# Fitting a nanobody to the loop and helix of a thioredoxin-like domain

How does a binder grip a surface that is part grease, part charge and part bare backbone? That is the problem posed by this thioredoxin-like fold domain-containing protein from Arcobacteraceae. The site pairs a loop, offering backbone groups and charged side chains, with a helix bearing tyrosines and an isoleucine.

The target sequence: MNDIKSNNNLKALLTNEYQVKIIDTMQNDVPSFLPFEGTVPAIFITNNDRFIGDSLKGYIPSNELMRYLIDIKKYLNENDKRTYYVF

The starting nanobody: EVQLVESGGGLVQAGGSLGLSCSASGLTFGPFSMGWYRQAPGKQREFVARITRLGYTNYADTVKGRFTISRDNAKNTVYLQMNSLKPEDTAVYYCSSTDLFNERYWGQGTLVTVSS

Predicted starting complex, target first:
Amino acid sequence: MNDIKSNNNLKALLTNEYQVKIIDTMQNDVPSFLPFEGTVPAIFITNNDRFIGDSLKGYIPSNELMRYLIDIKKYLNENDKRTYYVF
Amino acid sequence: EVQLVESGGGLVQAGGSLGLSCSASGLTFGPFSMGWYRQAPGKQREFVARITRLGYTNYADTVKGRFTISRDNAKNTVYLQMNSLKPEDTAVYYCSSTDLFNERYWGQGTLVTVSS
């Protein structure tokens, strides 16, 4: 599977399974529950407005990120609110 | 019960090298972030290095270029390779790990003494 297909699959996963929030720190307040340290790009996942897992920083191939998102979803309740923050 | 077990501490001469390891058990979803902190006598515990489940690393400025963190996810084990050791690196080194919900757990610590 090439990176273009993996990128489309990642986009579909995010659209279907996560609430996606894109944060520009010049324009938006940083939510206080996120451990943002000022370095971009950065990705954080929350479950019911709590930061979970790792702070994801730097370039991550689309298929590795998709696998991570699928894996953490397995440990969460289906009806929980999942939010994907990208800075 | 969550357990983090460090090994590899000891006495080493300045300029020398030492490797630490830490095995995690009892974390229901396995360890997420793993890392090392250290505490010198009379000082507060300070961050040394951290590695995420996907392998992203972060280091304290005082150890960059000398220390290397790595992990083996199949063994739930984190390693710290310490090179070019200085007397100021003398401390008790503590392994740390988080679970999926960012609860932090600590090992018992292993003493590293760097003699001049």

Nothing here is measured in a lab; structures and outcomes alike are computed predictions. Residues are numbered sequentially along each chain, without an antibody numbering scheme. Substitutions are always in the nanobody, and each round is compared with the baseline, the best design so far.

At the start, the nanobody's CDR1 loop lays Phe29 and Phe32 against the target helix. CDR2 meets target Asp54, Lys57, Ile60 and Tyr68, while CDR3 follows the target loop from Phe51 to Gly53 and reaches the helix too.

## CDR1 and CDR3 around the helix

Round 1: What do Phe29→Tyr, Asn58→Asp and Phe101→Tyr do together?

Result: The design ranks better and becomes the baseline. In CDR1, Tyr29 keeps the contact with target Tyr75, while Asp58, like the asparagine before it, has no lasting partner. In CDR3, Tyr101 stays on target Ile52 but trades Leu76 for Arg50, adding a backbone hydrogen bond. No single substitution can take the credit.

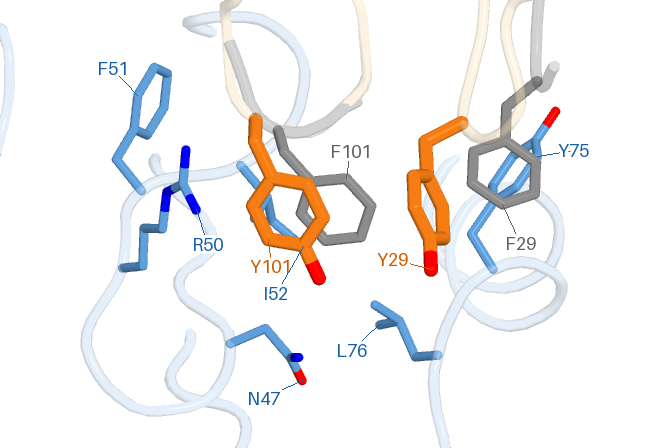
Phe101→Tyr and Phe29→Tyr near target Arg50, Ile52, Tyr75 and Leu76, with old side chains gray, new ones orange and target residues blue. Only one of the repeated predictions is pictured each time, with dashes for its possible hydrogen bonds; the discussion ignores those that don't recur across predictions.

Round 2: How does Thr28→Val in CDR1 fare?

Result: Predicted affinity rises, and Val28 joins the baseline. Threonine has no steady contact, and valine only grazes target Tyr75. The benefit may be indirect, since CDR3 recovers two contacts lost in round 1: Leu100 against target Ile72, and Asn102's hydrogen bond to the backbone of target Phe51.

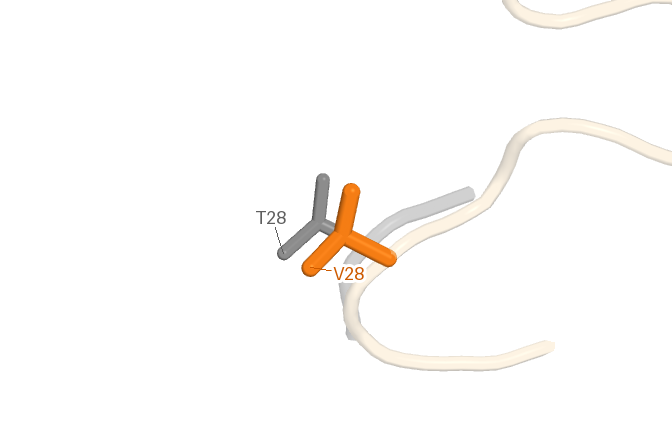
Thr28→Val, with no target residue close enough to be drawn.

Round 3: What happens with Gly30→Val, Leu54→Phe and Leu100→Gly?

Result: The variant ranks far worse, with no reliable binding pose. In the baseline, Gly30 skims target Tyr75, Leu54 rests on target Ile60 and Tyr68, and Leu100 nestles among target Ile52, Ile72 and Tyr75. Stripping that last side chain plausibly leaves a hole, though the other substitutions may contribute.

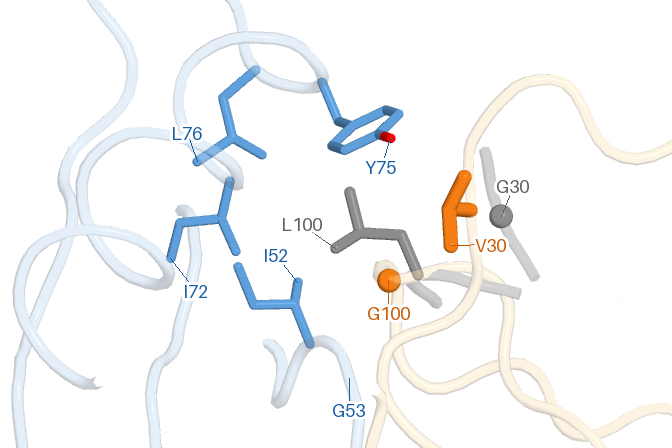
Leu100→Gly and Gly30→Val near target Ile52, Ile72 and Tyr75.

Round 4: And with Gly30→Leu, Leu100→Met and Glu103→Met?

Result: This is expected to be a much weaker binder, again without a convincing pose. Methionine keeps position 100 hydrophobic, but at 103 it cannot reproduce glutamate's salt bridge to target Arg50. Replacing Gly30 may also restrict the CDR1 backbone. These effects cannot be separated.

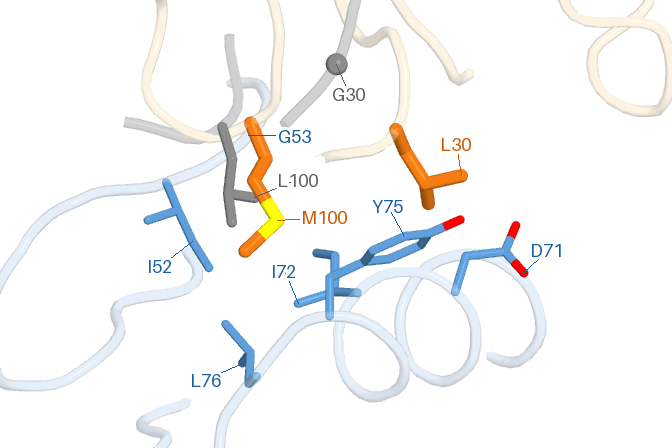
Leu100→Met and Gly30→Leu near target Ile52, Ile72 and Tyr75.

## CDR3 along the target loop

Round 5: With target Arg50 nearby, what does Tyr101→Glu do?

Result: Predicted affinity falls. Tyrosine leans on target Arg50 and Ile52 and makes a backbone hydrogen bond, whereas glutamate merely brushes the loop and forms no salt bridge. The nanobody's Arg53 also loses its salt bridge to target Asp71. A broad ring seems to suit this spot better than an opposite charge.

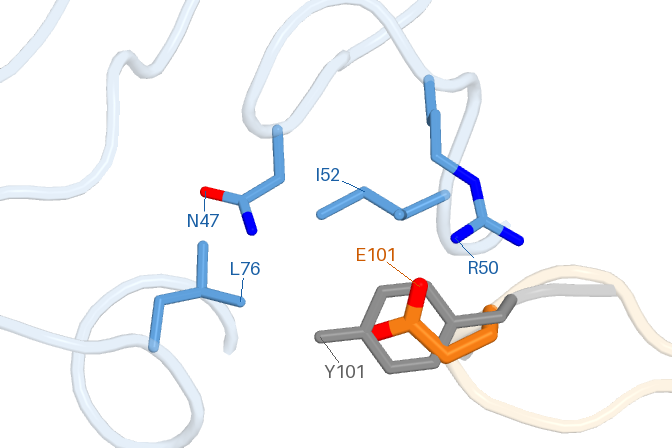
Tyr101→Glu beside target Arg50, Ile52 and Leu76.

Round 6: What about Leu100→Ile, a swap of isomers?

Result: It ranks worse. Isoleucine retains target Ile52, Tyr75 and the backbone hydrogen bond to Gly53, but no longer reaches Ile72. Branching closer to the backbone probably makes it a poorer fit between the target's loop and helix.

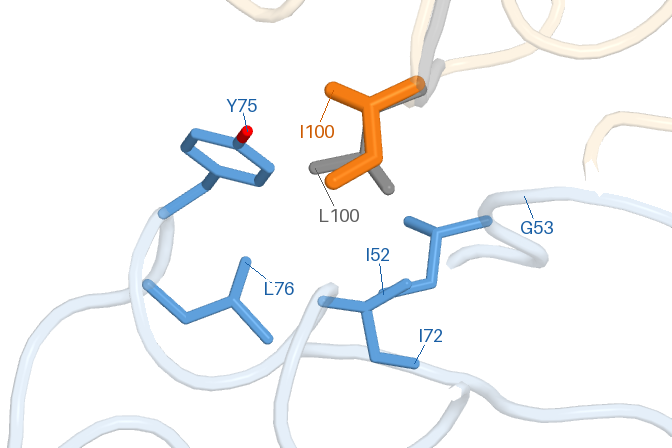
Leu100→Ile among target Ile52, Gly53, Ile72 and Tyr75.

Round 7: How do Arg53→Tyr, Leu100→Phe and Tyr101→Glu combine?

Result: Predicted affinity drops sharply, and no dependable pose emerges. Tyrosine cannot replace the salt bridge from CDR2's Arg53 to target Asp71, phenylalanine may crowd the leucine's niche, and Glu101 is already unfavorable alone.

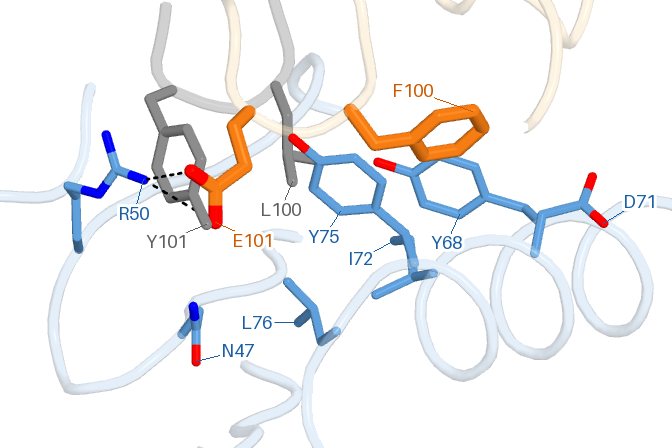
Leu100→Phe and Tyr101→Glu near target Arg50, Ile72, Tyr75 and Leu76.

## Across the three binding loops

Round 8: What comes of Gly30→Trp, Phe32→Lys and Leu54→Phe?

Result: The design ranks far worse and finds no credible pose. The baseline's Phe32 spans target Gly53, Asp54, Tyr68, Ile72 and Tyr75, a largely nonpolar patch where lysine's charge could be costly. Added bulk at 30 and 54 may share the blame.

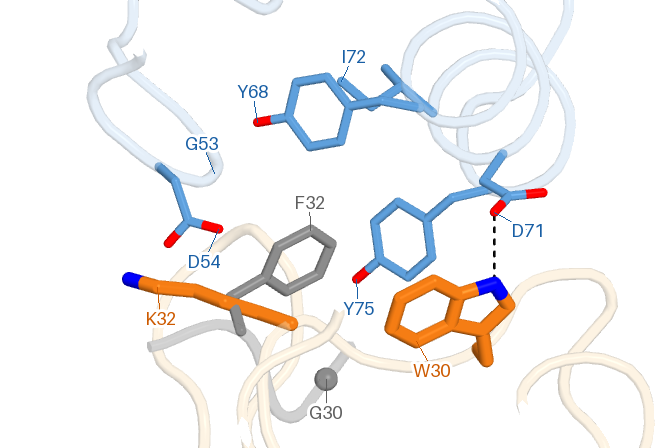
Phe32→Lys and Gly30→Trp near target Asp54, Tyr68, Ile72 and Tyr75.

Round 9: What is the effect of going back with Tyr101→Phe?

Result: Predicted affinity is about the same, so the baseline keeps tyrosine. Phenylalanine preserves the contacts with target Arg50 and Ile52, including the backbone hydrogen bond, and adds Leu76. The hydroxyl appears dispensable, suggesting that round 1's gain may owe more to its other substitutions.

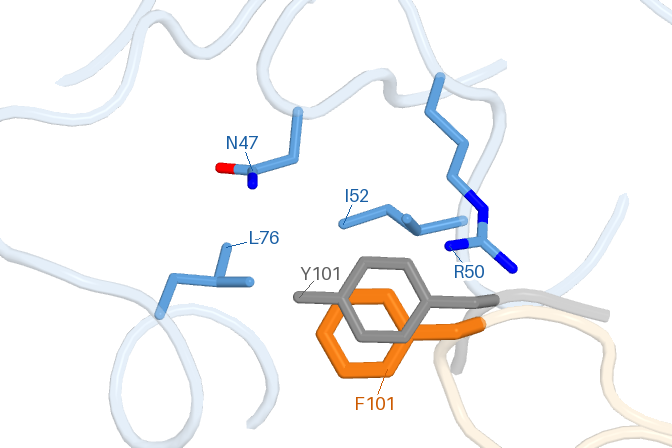
Tyr101→Phe beside target Arg50, Ile52 and Leu76.

Round 10: Where do Val28→Pro, Tyr29→Gly and Tyr56→Arg lead?

Result: The ranking hardly moves, and the baseline stands. Pro28 has no regular contact, and Gly29 only skims target Tyr75. In CDR2, Arg56 exchanges tyrosine's contacts with target Ile60 and Glu64 for a hydrogen bond to the backbone of Lys57. Asn102 gains one to target Gly53, so gains may be offsetting losses.

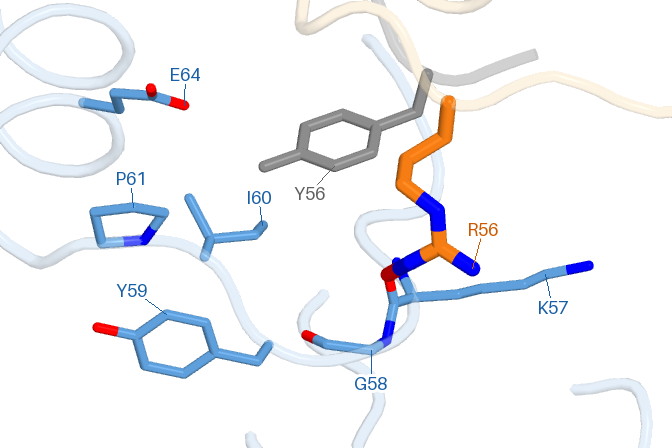
Tyr56→Arg near target Lys57, Ile60 and Glu64.

## CDR1 and its neighbors

Round 11: What does Pro31→Ile change?

Result: A stronger binder is expected, and Ile31 enters the baseline. Neither side chain holds a steady target contact. Nearby, Ser33 gains another hydrogen bond to target Asp54, Arg53 moves from target Tyr75 to Tyr68, and Phe32 lets go of Tyr75. Releasing proline's backbone constraint may let CDR1 settle differently.

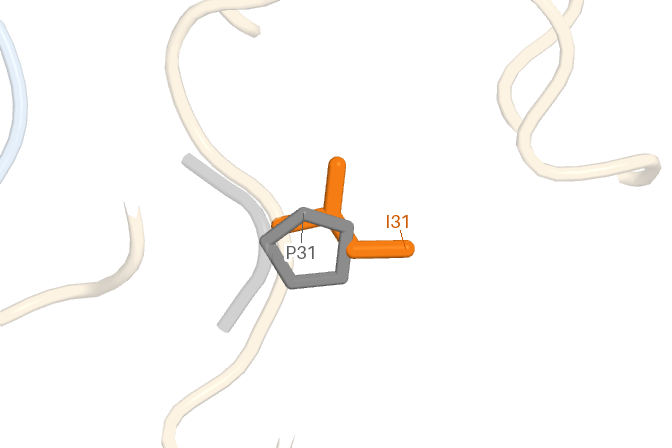
Pro31→Ile, with no target residue near enough to be drawn.

Round 12: How does the trio Phe32→Leu, Tyr56→Glu and Asn102→Phe perform?

Result: It ranks far worse, without a trustworthy pose. The substitutions remove the ring against target Tyr68 and Ile72, the tyrosine against target Lys57, and the asparagine that hydrogen-bonds to the backbone of target Phe51. Any of these could matter.

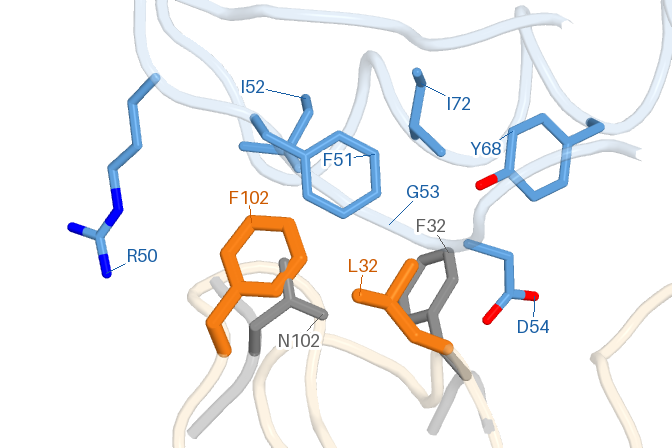
Asn102→Phe and Phe32→Leu near target Phe51, Tyr68 and Ile72, with the variant laid onto the earlier design's pose.

Round 13: What does Phe32→Ile do alone?

Result: Predicted affinity falls steeply. Isoleucine still touches target Gly53 and Asp54 but misses Tyr68 and Ile72. Ser33 loses both hydrogen bonds to target Asp54, and Tyr29 leaves target Tyr75. The ring appears to bridge loop and helix while positioning its neighbors.

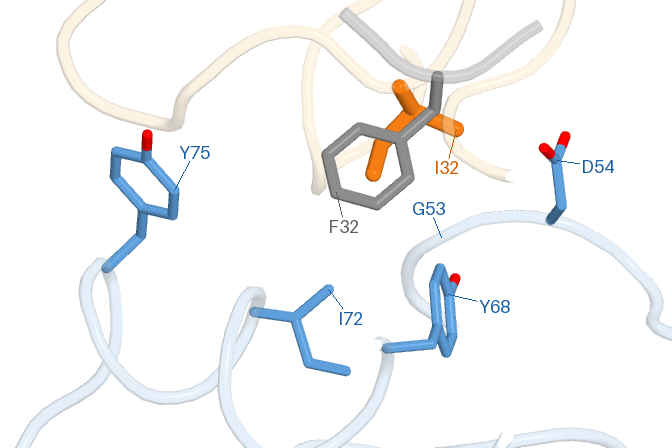
Phe32→Ile near target Gly53, Asp54, Tyr68 and Ile72.

Round 14: And Phe32→Leu alone?

Result: This too is expected to be a far weaker binder, and the same contacts disappear. With both isomers falling short, hydrophobicity seems insufficient without the ring's reach and flat face. This substitution could by itself account for much of round 12's decline.

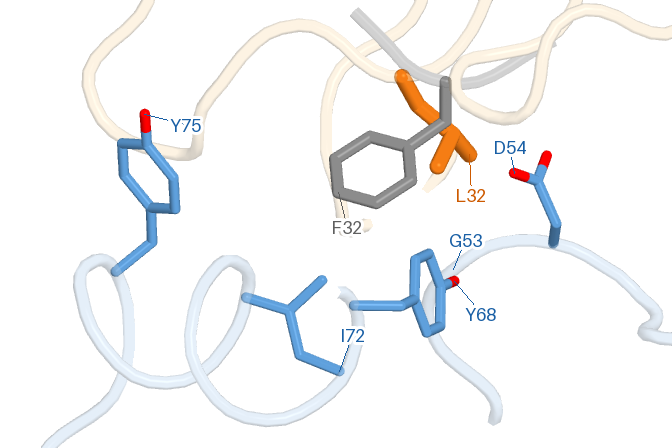
Phe32→Leu near target Gly53, Asp54, Tyr68 and Ile72.

## Aromatic positions across the interface

Round 15: How does Tyr101→Phe behave with Ile31 present?

Result: It ranks about level with the baseline, which is kept. Phenylalanine holds target Ile52 and picks up Leu76, this time giving up Arg50. Either ring appears to serve.

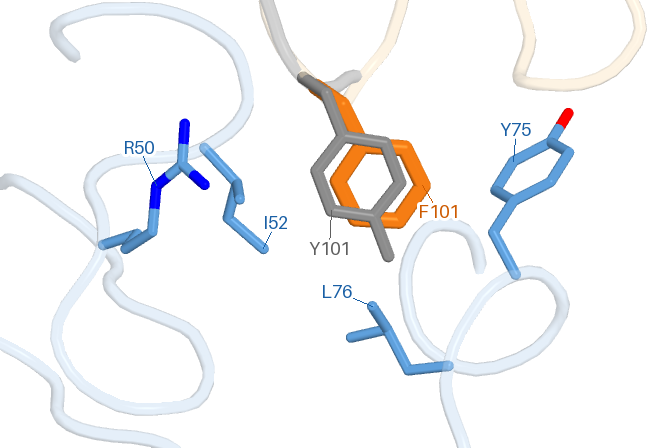
Tyr101→Phe near target Arg50, Ile52, Tyr75 and Leu76.

Round 16: What follows from Tyr29→Val?

Result: The design ranks far worse, and its pose shifts. Valine loses tyrosine's contact with target Tyr75. Ile31 moves onto target Tyr68, Asp71 and Ile72, while Phe32 comes away from target Gly53, Asp54 and Tyr68. Since Gly29 is tolerated in round 10's different setting, the missing ring cannot be the whole explanation; valine's branching may disturb CDR1.

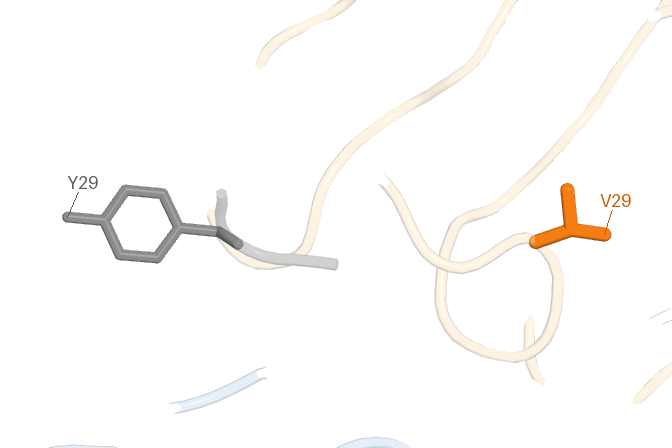
Tyr29→Val, with the old binder laid onto the new pose and no target residue close enough to be drawn.

Round 17: What do Phe32→His, Thr52→Tyr and Tyr56→Gln produce?

Result: Predicted affinity is far lower. His32 keeps target Gly53 and Tyr68 but loses Asp54 and Ile72. Tyr52 sits on target Asp54 as threonine does, and Gln56 replaces packing on target Lys57 with a hydrogen bond to its backbone. Ser33 loses one bond to target Asp54. A smaller, more polar ring at 32 is a plausible cause, but it is not isolated.

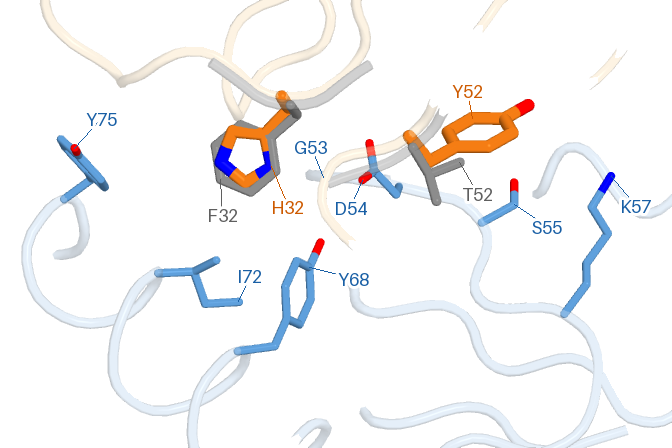
Phe32→His and Thr52→Tyr near target Gly53, Asp54, Tyr68 and Ile72.

## What this target wants

The best design is the one from round 11, carrying Thr28→Val, Phe29→Tyr, Pro31→Ile, Asn58→Asp and Phe101→Tyr. It ranks far better than the start, with moderate confidence in its predicted interface.

Its sequence: EVQLVESGGGLVQAGGSLGLSCSASGLVYGIFSMGWYRQAPGKQREFVARITRLGYTDYADTVKGRFTISRDNAKNTVYLQMNSLKPEDTAVYYCSSTDLYNERYWGQGTLVTVSS

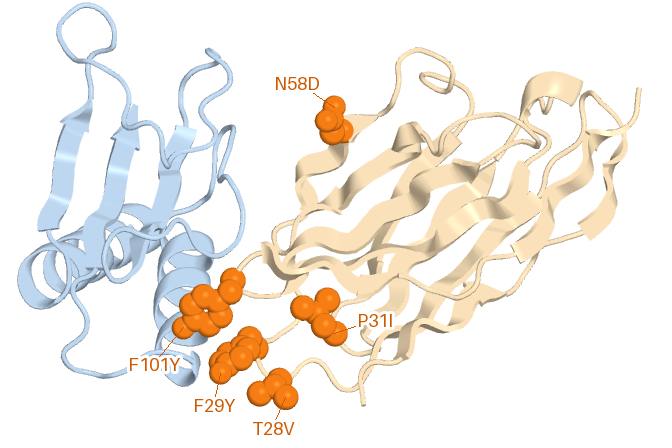
The final complex, with the target pale blue, the nanobody pale orange and side chains that differ from the start as orange spheres.

The predictions favor nonpolar side chains that span the target's loop and helix: phenylalanine at nanobody position 32, reaching target Tyr68 and Ile72, and leucine at 100, among target Ile52, Ile72, Tyr75 and Leu76. Position 101 suits either tyrosine or phenylalanine over target Ile52, and Tyr29 covers target Tyr75. Valine at 28 and isoleucine at 31 help, apparently indirectly.

Polar contacts surround this core: Ser33 to target Asp54, Arg53 to target Asp71, and Asn102 to the backbone of target Phe51. These residues, like Gly30 and Leu54, are never varied alone, so keeping them is simply the cautious choice.

The predictions argue against leucine or isoleucine at 32, isoleucine at 100, glutamate at 101 and valine at 29. On this surface, one hydrophobic side chain often cannot stand in for another, so match the shape as well as the chemistry.